Interviewer: The target is a bacterial DUF4258 domain-containing protein: MRKYVLSSHAKTVITERSIKTEWLEQVFAKPDKLDADPDDPDLKHAFGRIAEHGNRVLRVVYNDSVRPIMIVTVYFDRGMRNKP

The starting minibinder is: QSPMASKINALLSALKNPDDPQDALRAAIDVAELLDEAVKTGKVSKKTVRKQQRRFKIDVRELMKAIQ

A model of the two together, with the target as the first chain:
Amino acid sequence: MRKYVLSSHAKTVITERSIKTEWLEQVFAKPDKLDADPDDPDLKHAFGRIAEHGNRVLRVVYNDSVRPIMIVTVYFDRGMRNKP
Amino acid sequence: QSPMASKINALLSALKNPDDPQDALRAAIDVAELLDEAVKTGKVSKKTVRKQQRRFKIDVRELMKAIQ
Repeated sequence: MRKYVLSSHAKTVITERSIKTEWLEQVFAKPDKLDADPDDPDLKHAFGRIAEHGNRVLRVVYNDSVRPIMIVTVYFDRGMRNKP
Repeated sequence: QSPMASKINALLSALKNPDDPQDALRAAIDVAELLDEAVKTGKVSKKTVRKQQRRFKIDVRELMKAIQ
């Protein structure tokens, strides 16, 4: 798995929403879907369903043009719920 | 482009799709602070900051409608 750091925003959200490190790392390492950001070529959006959390889709937004990779934010994504 | 510009872009993405609007509100607060910093420090080009400010204004208006 690639080395990463968390932005201050990501750390805050992870704490407030009790996002488990294992969920974050599952989606970061083996996403169900990976999209480039439509407006920023440095950004990627990784999506993954979290079976142990109601199959909610976790979205990990990260900057892939810096090393270590910076995970900027993480949140449960409404737009990807119940999509094929 | 600068890491600050990408950080702002990533947080702008979080304004629209979180299933809990509190995550969008936190992202909005952090975008406002980063845009202010970008203007004061010049770390993001004026062209880029203006585009981000316009996007931010639109997305905040939509967020406020959605939480009413």

Designer: Every structure and binding outcome here is computed, not measured.

Interviewer: The first trial is p.Asn17Tyr, in the binder's loop, where Asn17 forms a backbone hydrogen bond with target Arg78. True or false: this costs predicted binding.

Designer: True, a great deal. No reliable complex emerges. Tyrosine keeps the backbone atoms, so its bulk may be disturbing the loop.

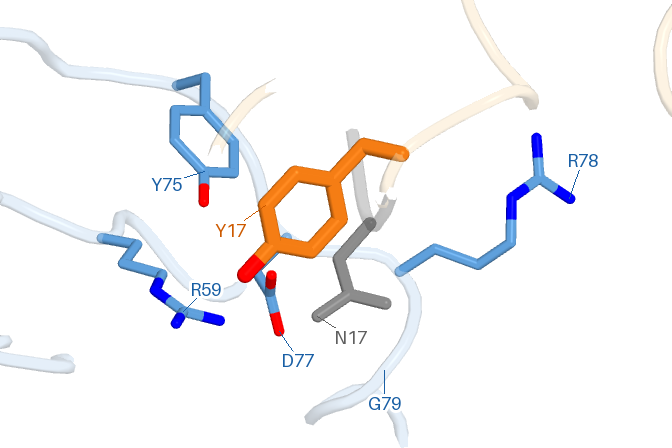
Overlay of p.Asn17Tyr near target Tyr75 and Arg78, with the old side chain gray, the new orange and target residues blue. Dashes in these pictures mark polar contacts in a single prediction; the text counts only contacts that most of the models share.

Interviewer: Binder Asp20, in the same loop, forms a salt bridge with target Arg17. Which way, if any, does p.Asp20Tyr move predicted binding?

Designer: Sharply downward. The placement becomes uncertain, perhaps because the charge pair goes without a dependable replacement.

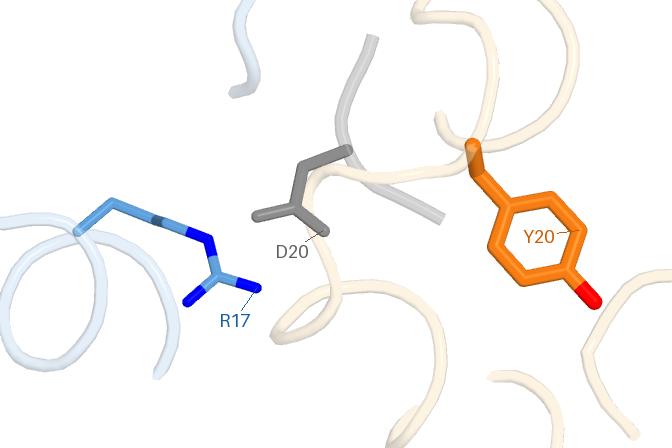
Overlay of p.Asp20Tyr near target Arg17.

Interviewer: Ala14, in the binder's first helix, rests against target Tyr75. Is modelled binding lower or higher after p.Ala14Ile?

Designer: Much lower, with no trustworthy arrangement. Branched isoleucine probably needs more room than is available.

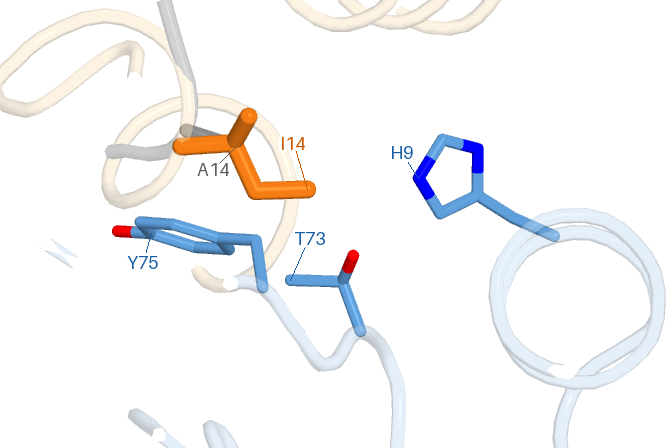
Overlay of p.Ala14Ile near target His9, Thr73 and Tyr75.

Interviewer: True or false: p.Ala14Asn, at that same Tyr75 contact, weakens predicted binding.

Designer: True, severely, and the complex is again unresolved. Polar and nonpolar replacements both suffer, suggesting that size matters.

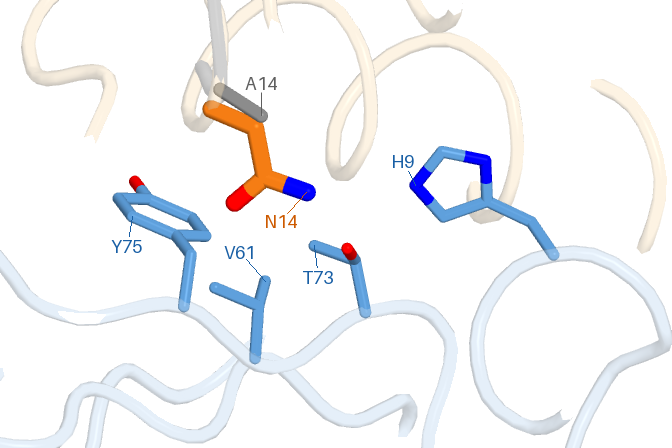
Overlay of p.Ala14Asn near target Thr73 and Tyr75.

Interviewer: Asp23, in the binder's second helix, touches target Tyr75 and Arg17, forming a salt bridge with the latter. Where does p.Asp23Asn send expected binding?

Designer: Far down, leaving no credible binding mode. Asparagine is similarly shaped but neutral, which points to the charge.

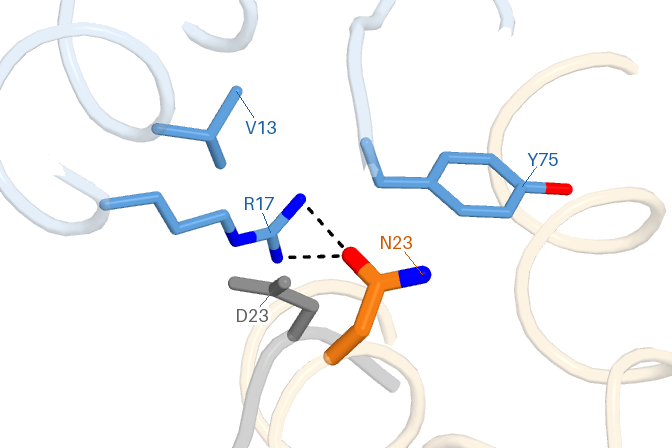
The p.Asp23Asn substitution near target Val13, Arg17 and Tyr75.

Interviewer: Is predicted binding lower or higher when p.Asp20Ser replaces the loop's partner for target Arg17?

Designer: Far lower, and the docking is unreliable. Serine is presumably too short to compensate for the missing salt bridge.

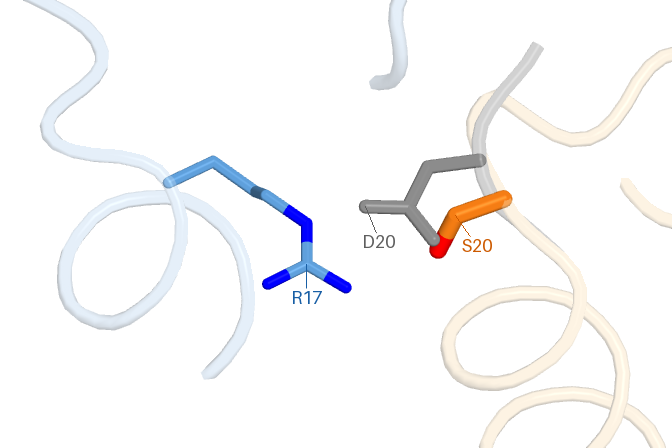
Overlay of p.Asp20Ser near target Arg17.

Interviewer: True or false: p.Asp23Trp, at the contact with target Arg17 and Tyr75, costs modelled binding.

Designer: True, heavily. Tryptophan lies against Arg17 without a salt bridge, and both it and binder Pro18 are out of contact with Tyr75. Packing apparently cannot replace the charge.

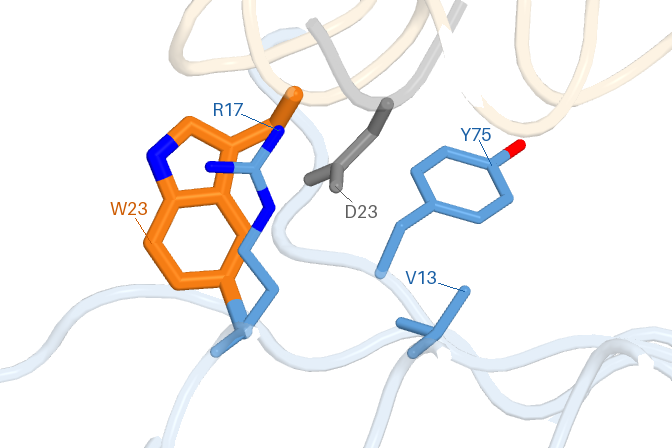
The p.Asp23Trp substitution near target Arg17 and Tyr75.

Interviewer: Binder loop residue Asp19 pairs with target Arg56, packs against Phe76 and Arg78, and hydrogen-bonds to both through backbone atoms. Which way does p.Asp19Phe move predicted binding?

Designer: Steeply downward, with no dependable structure. A neutral ring probably suits this arginine-rich patch poorly.

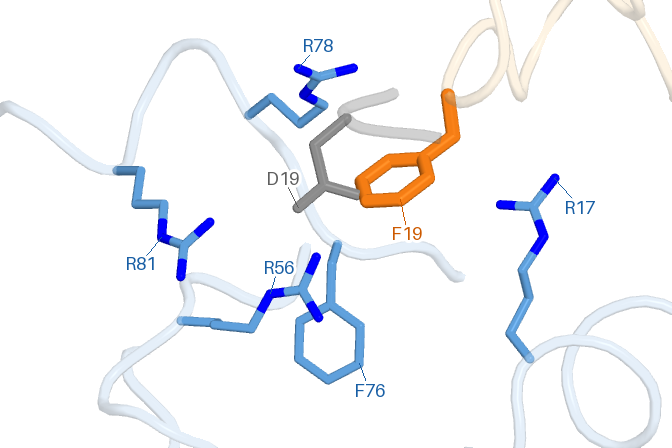
The p.Asp19Phe substitution near target Arg56, Phe76, Arg78 and Arg81.

Interviewer: Leu11, in the binder's first helix, nestles against target His9, Val72 and Thr73. Is expected binding lower or higher after p.Leu11Glu?

Designer: Much lower. The complex is poorly defined, plausibly because burying a charge here is costly.

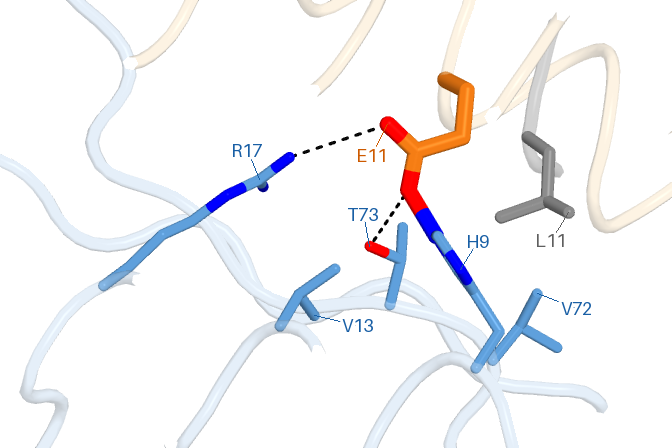
The p.Leu11Glu substitution near target His9, Val72 and Thr73.

Interviewer: True or false: p.Leu11Lys, against those same residues, reduces predicted binding.

Designer: True, drastically, again without a clear placement. Neither charge is tolerated, so the site seems to favor hydrophobic packing.

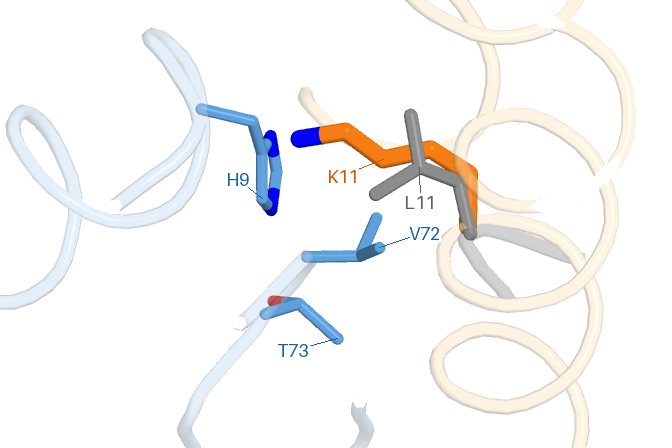
Overlay of p.Leu11Lys near target His9, Val72 and Thr73.

Interviewer: Asp30, in the binder's second helix, hydrogen-bonds to target His9. Where does p.Asp30Leu take computed binding?

Designer: Far downward, with the fit left uncertain. Leucine's side chain cannot make that bond, which may explain it.

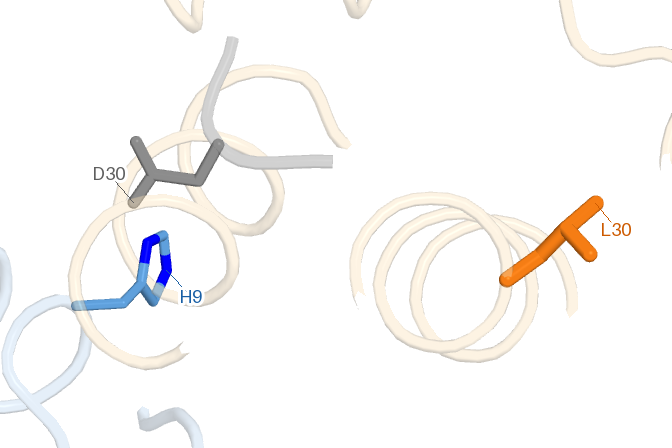
Overlay of p.Asp30Leu near target His9.

Interviewer: Is predicted binding lower or higher after p.Asp19Leu, at the contact with target Arg56, Phe76 and Arg78?

Designer: Far lower, and no convincing complex forms. A residue smaller than phenylalanine also suffers, implicating the lost charge.

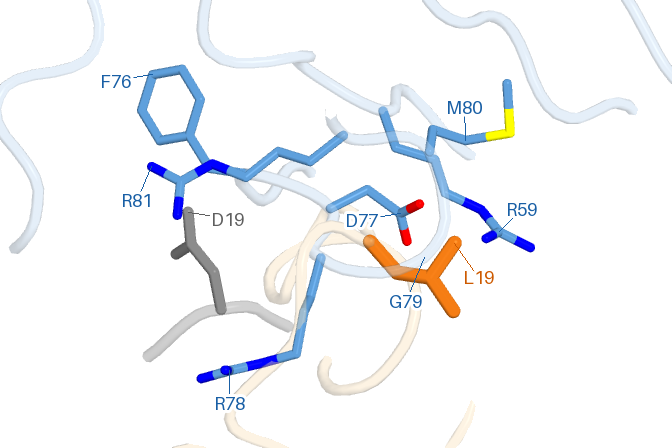
Overlay of p.Asp19Leu near target Phe76, Arg78 and Arg81.

Interviewer: Lys7, in the binder's first helix, only grazes target Val72. True or false: p.Lys7Glu costs predicted binding.

Designer: False; it gains, and this becomes the reference. Glu7 settles against Val72, and binder Asp30 adds packing with target His9. The charge reversal might suit this arginine-rich face, but no new salt bridge from Glu7 supports that.

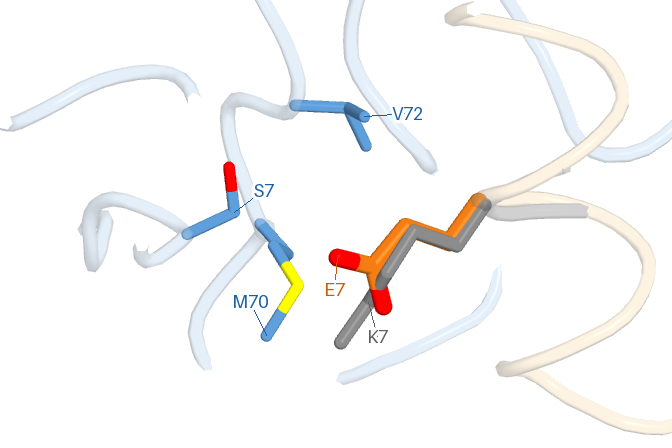
The p.Lys7Glu substitution near target Ser7, Met70 and Val72.

Interviewer: In this reference, binder Asp20 both packs and pairs with target Arg17. Which way does p.Asp20Gly move modelled binding?

Designer: Sharply downward. Glycine holds no lasting contact, binder Asn17 and Asp19 lose their backbone bonds to target Arg78 and Phe76, and Pro18 leaves target Tyr75. The loop probably becomes too flexible.

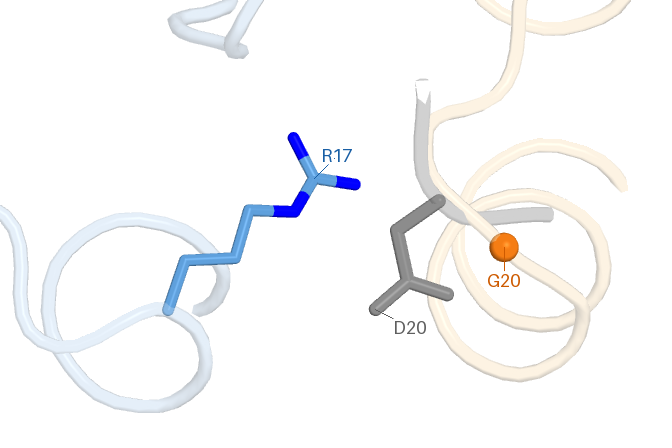
The p.Asp20Gly substitution near target Arg17.

Interviewer: Binder Asp23 still meets target Arg17 and Tyr75. Is predicted binding lower or higher after p.Asp23Leu?

Designer: Much lower. Leucine touches target Val13 and Tyr75, but the salt bridge disappears, and binder Leu11, Asn17 and Pro18 lose contacts. Again, the charge appears to hold things in place.

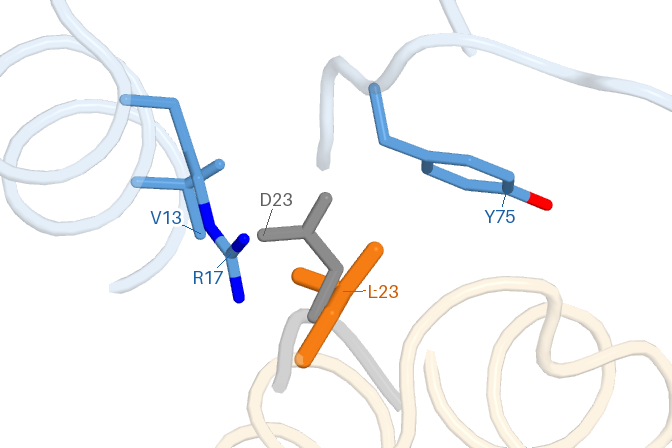
The p.Asp23Leu substitution near target Val13, Arg17 and Tyr75.

Interviewer: Binder Asp19 now pairs with target Arg81 as well as Arg56. True or false: p.Asp19Leu lowers expected binding in this reference.

Designer: True, greatly. Leucine merely brushes target Arg59 and Asp77, while binder Asn17, Pro18 and Asp20 lose contacts too. Asp19 seems to anchor the whole loop.

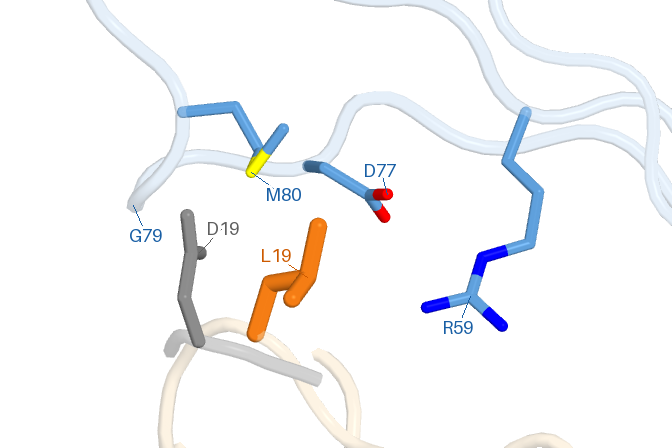
The p.Asp19Leu substitution near target Arg59 and Asp77, with the old binder laid onto the new pose.

Interviewer: Where does p.Asp20Pro, at the salt bridge with target Arg17, send predicted binding?

Designer: Far down. Proline still touches Arg17, and binder Ser6 and Asn17 gain contacts with target Asp42 and Gly79. However, the salt bridge goes, binder Leu11 leaves target Thr73, and Asp23 leaves target Tyr75. Proline's rigidity may shift the fit.

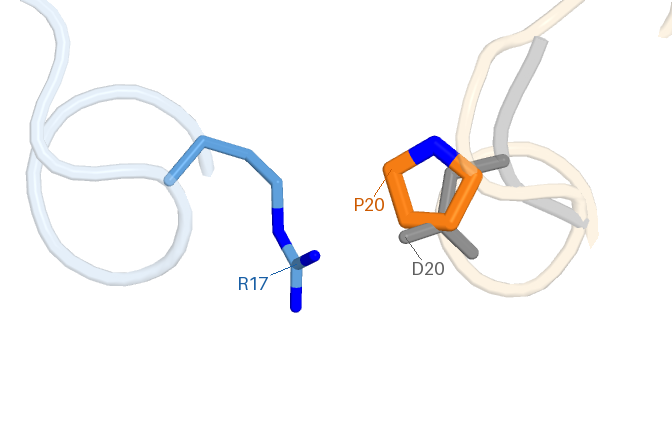
The p.Asp20Pro substitution near target Arg17.

Interviewer: Is modelled binding lower or higher when p.Asp20Tyr replaces that Arg17 partner, now with Glu7 present?

Designer: Higher, making this the reference. Tyrosine packs against target Arg17 and Phe76 and hydrogen-bonds to His53 and Arg56, which likely outweighs the lost salt bridge. Binder Arg26 gains contact with target Val13, though Asp23 loses its packing. The earlier tyrosine variant differs only in having Lys7, so the benefit depends on context. The contacts don't show why.

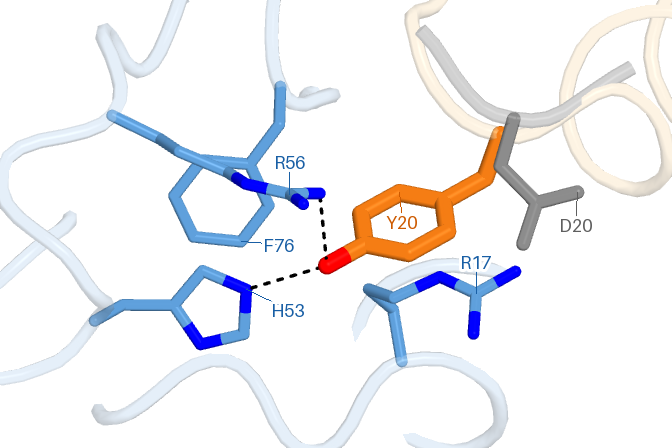
The p.Asp20Tyr substitution near target Arg17, His53, Arg56 and Phe76.

Interviewer: True or false: p.Tyr20Gln, replacing the ring that reaches those target residues, costs predicted binding.

Designer: True, a large loss. Glutamine only skims target Arg56. Binder Asp23 regains packing with target Arg17, but Asp19 loses its packing with target Arg81. A flexible amide apparently cannot match the ring's broad surface and well-placed hydroxyl.

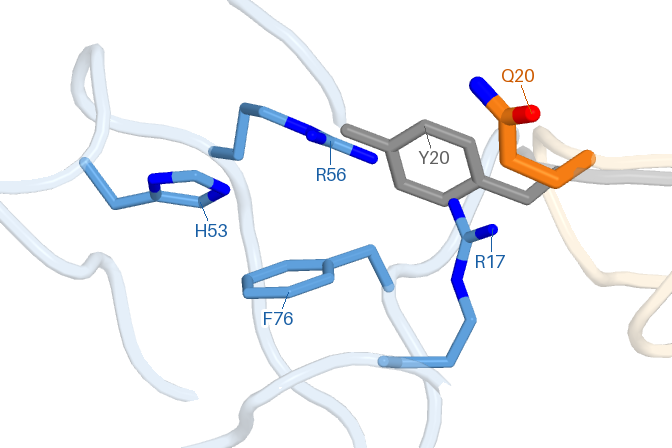
The p.Tyr20Gln substitution near target Arg17, His53, Arg56 and Phe76.

Interviewer: Which design is best overall?

Designer: The one carrying p.Lys7Glu+p.Asp20Tyr, with a confidently modelled interface and far better predicted binding than the start. Its sequence is: QSPMASEINALLSALKNPDYPQDALRAAIDVAELLDEAVKTGKVSKKTVRKQQRRFKIDVRELMKAIQ

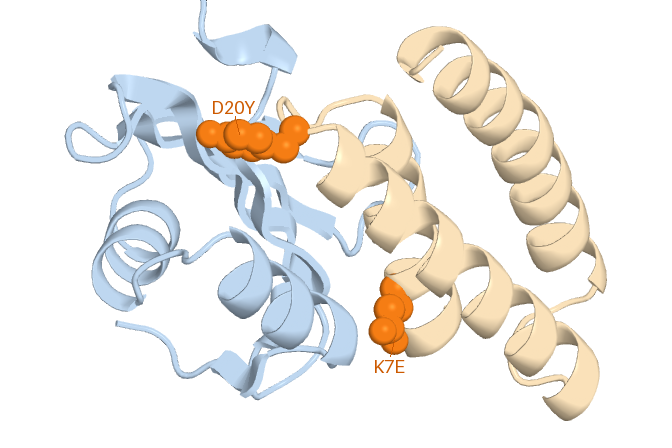
The final complex, with the target pale blue, the binder pale orange and the changed side chains as orange spheres.

Interviewer: What does this target want from a binder?

Designer: The predictions favor acidic side chains facing its arginines: binder Asp19 with target Arg56 and Arg81, and Asp23 with target Arg17. They also favor Asp30 as a hydrogen-bond partner for target His9.

On the binder's first helix, they favor hydrophobic Leu11 against target His9, Val72 and Thr73, small Ala14 against Tyr75, and glutamate over lysine at position 7. In the loop, they favor keeping Asn17, whose backbone bonds to target Arg78, and placing tyrosine at position 20, though only with Glu7 present.

The changes to avoid, by these predictions, are neutralizing Asp19, Asp23 or Asp30, putting a charge at position 11, enlarging position 14 or 17, and using glycine, serine, proline or glutamine at position 20.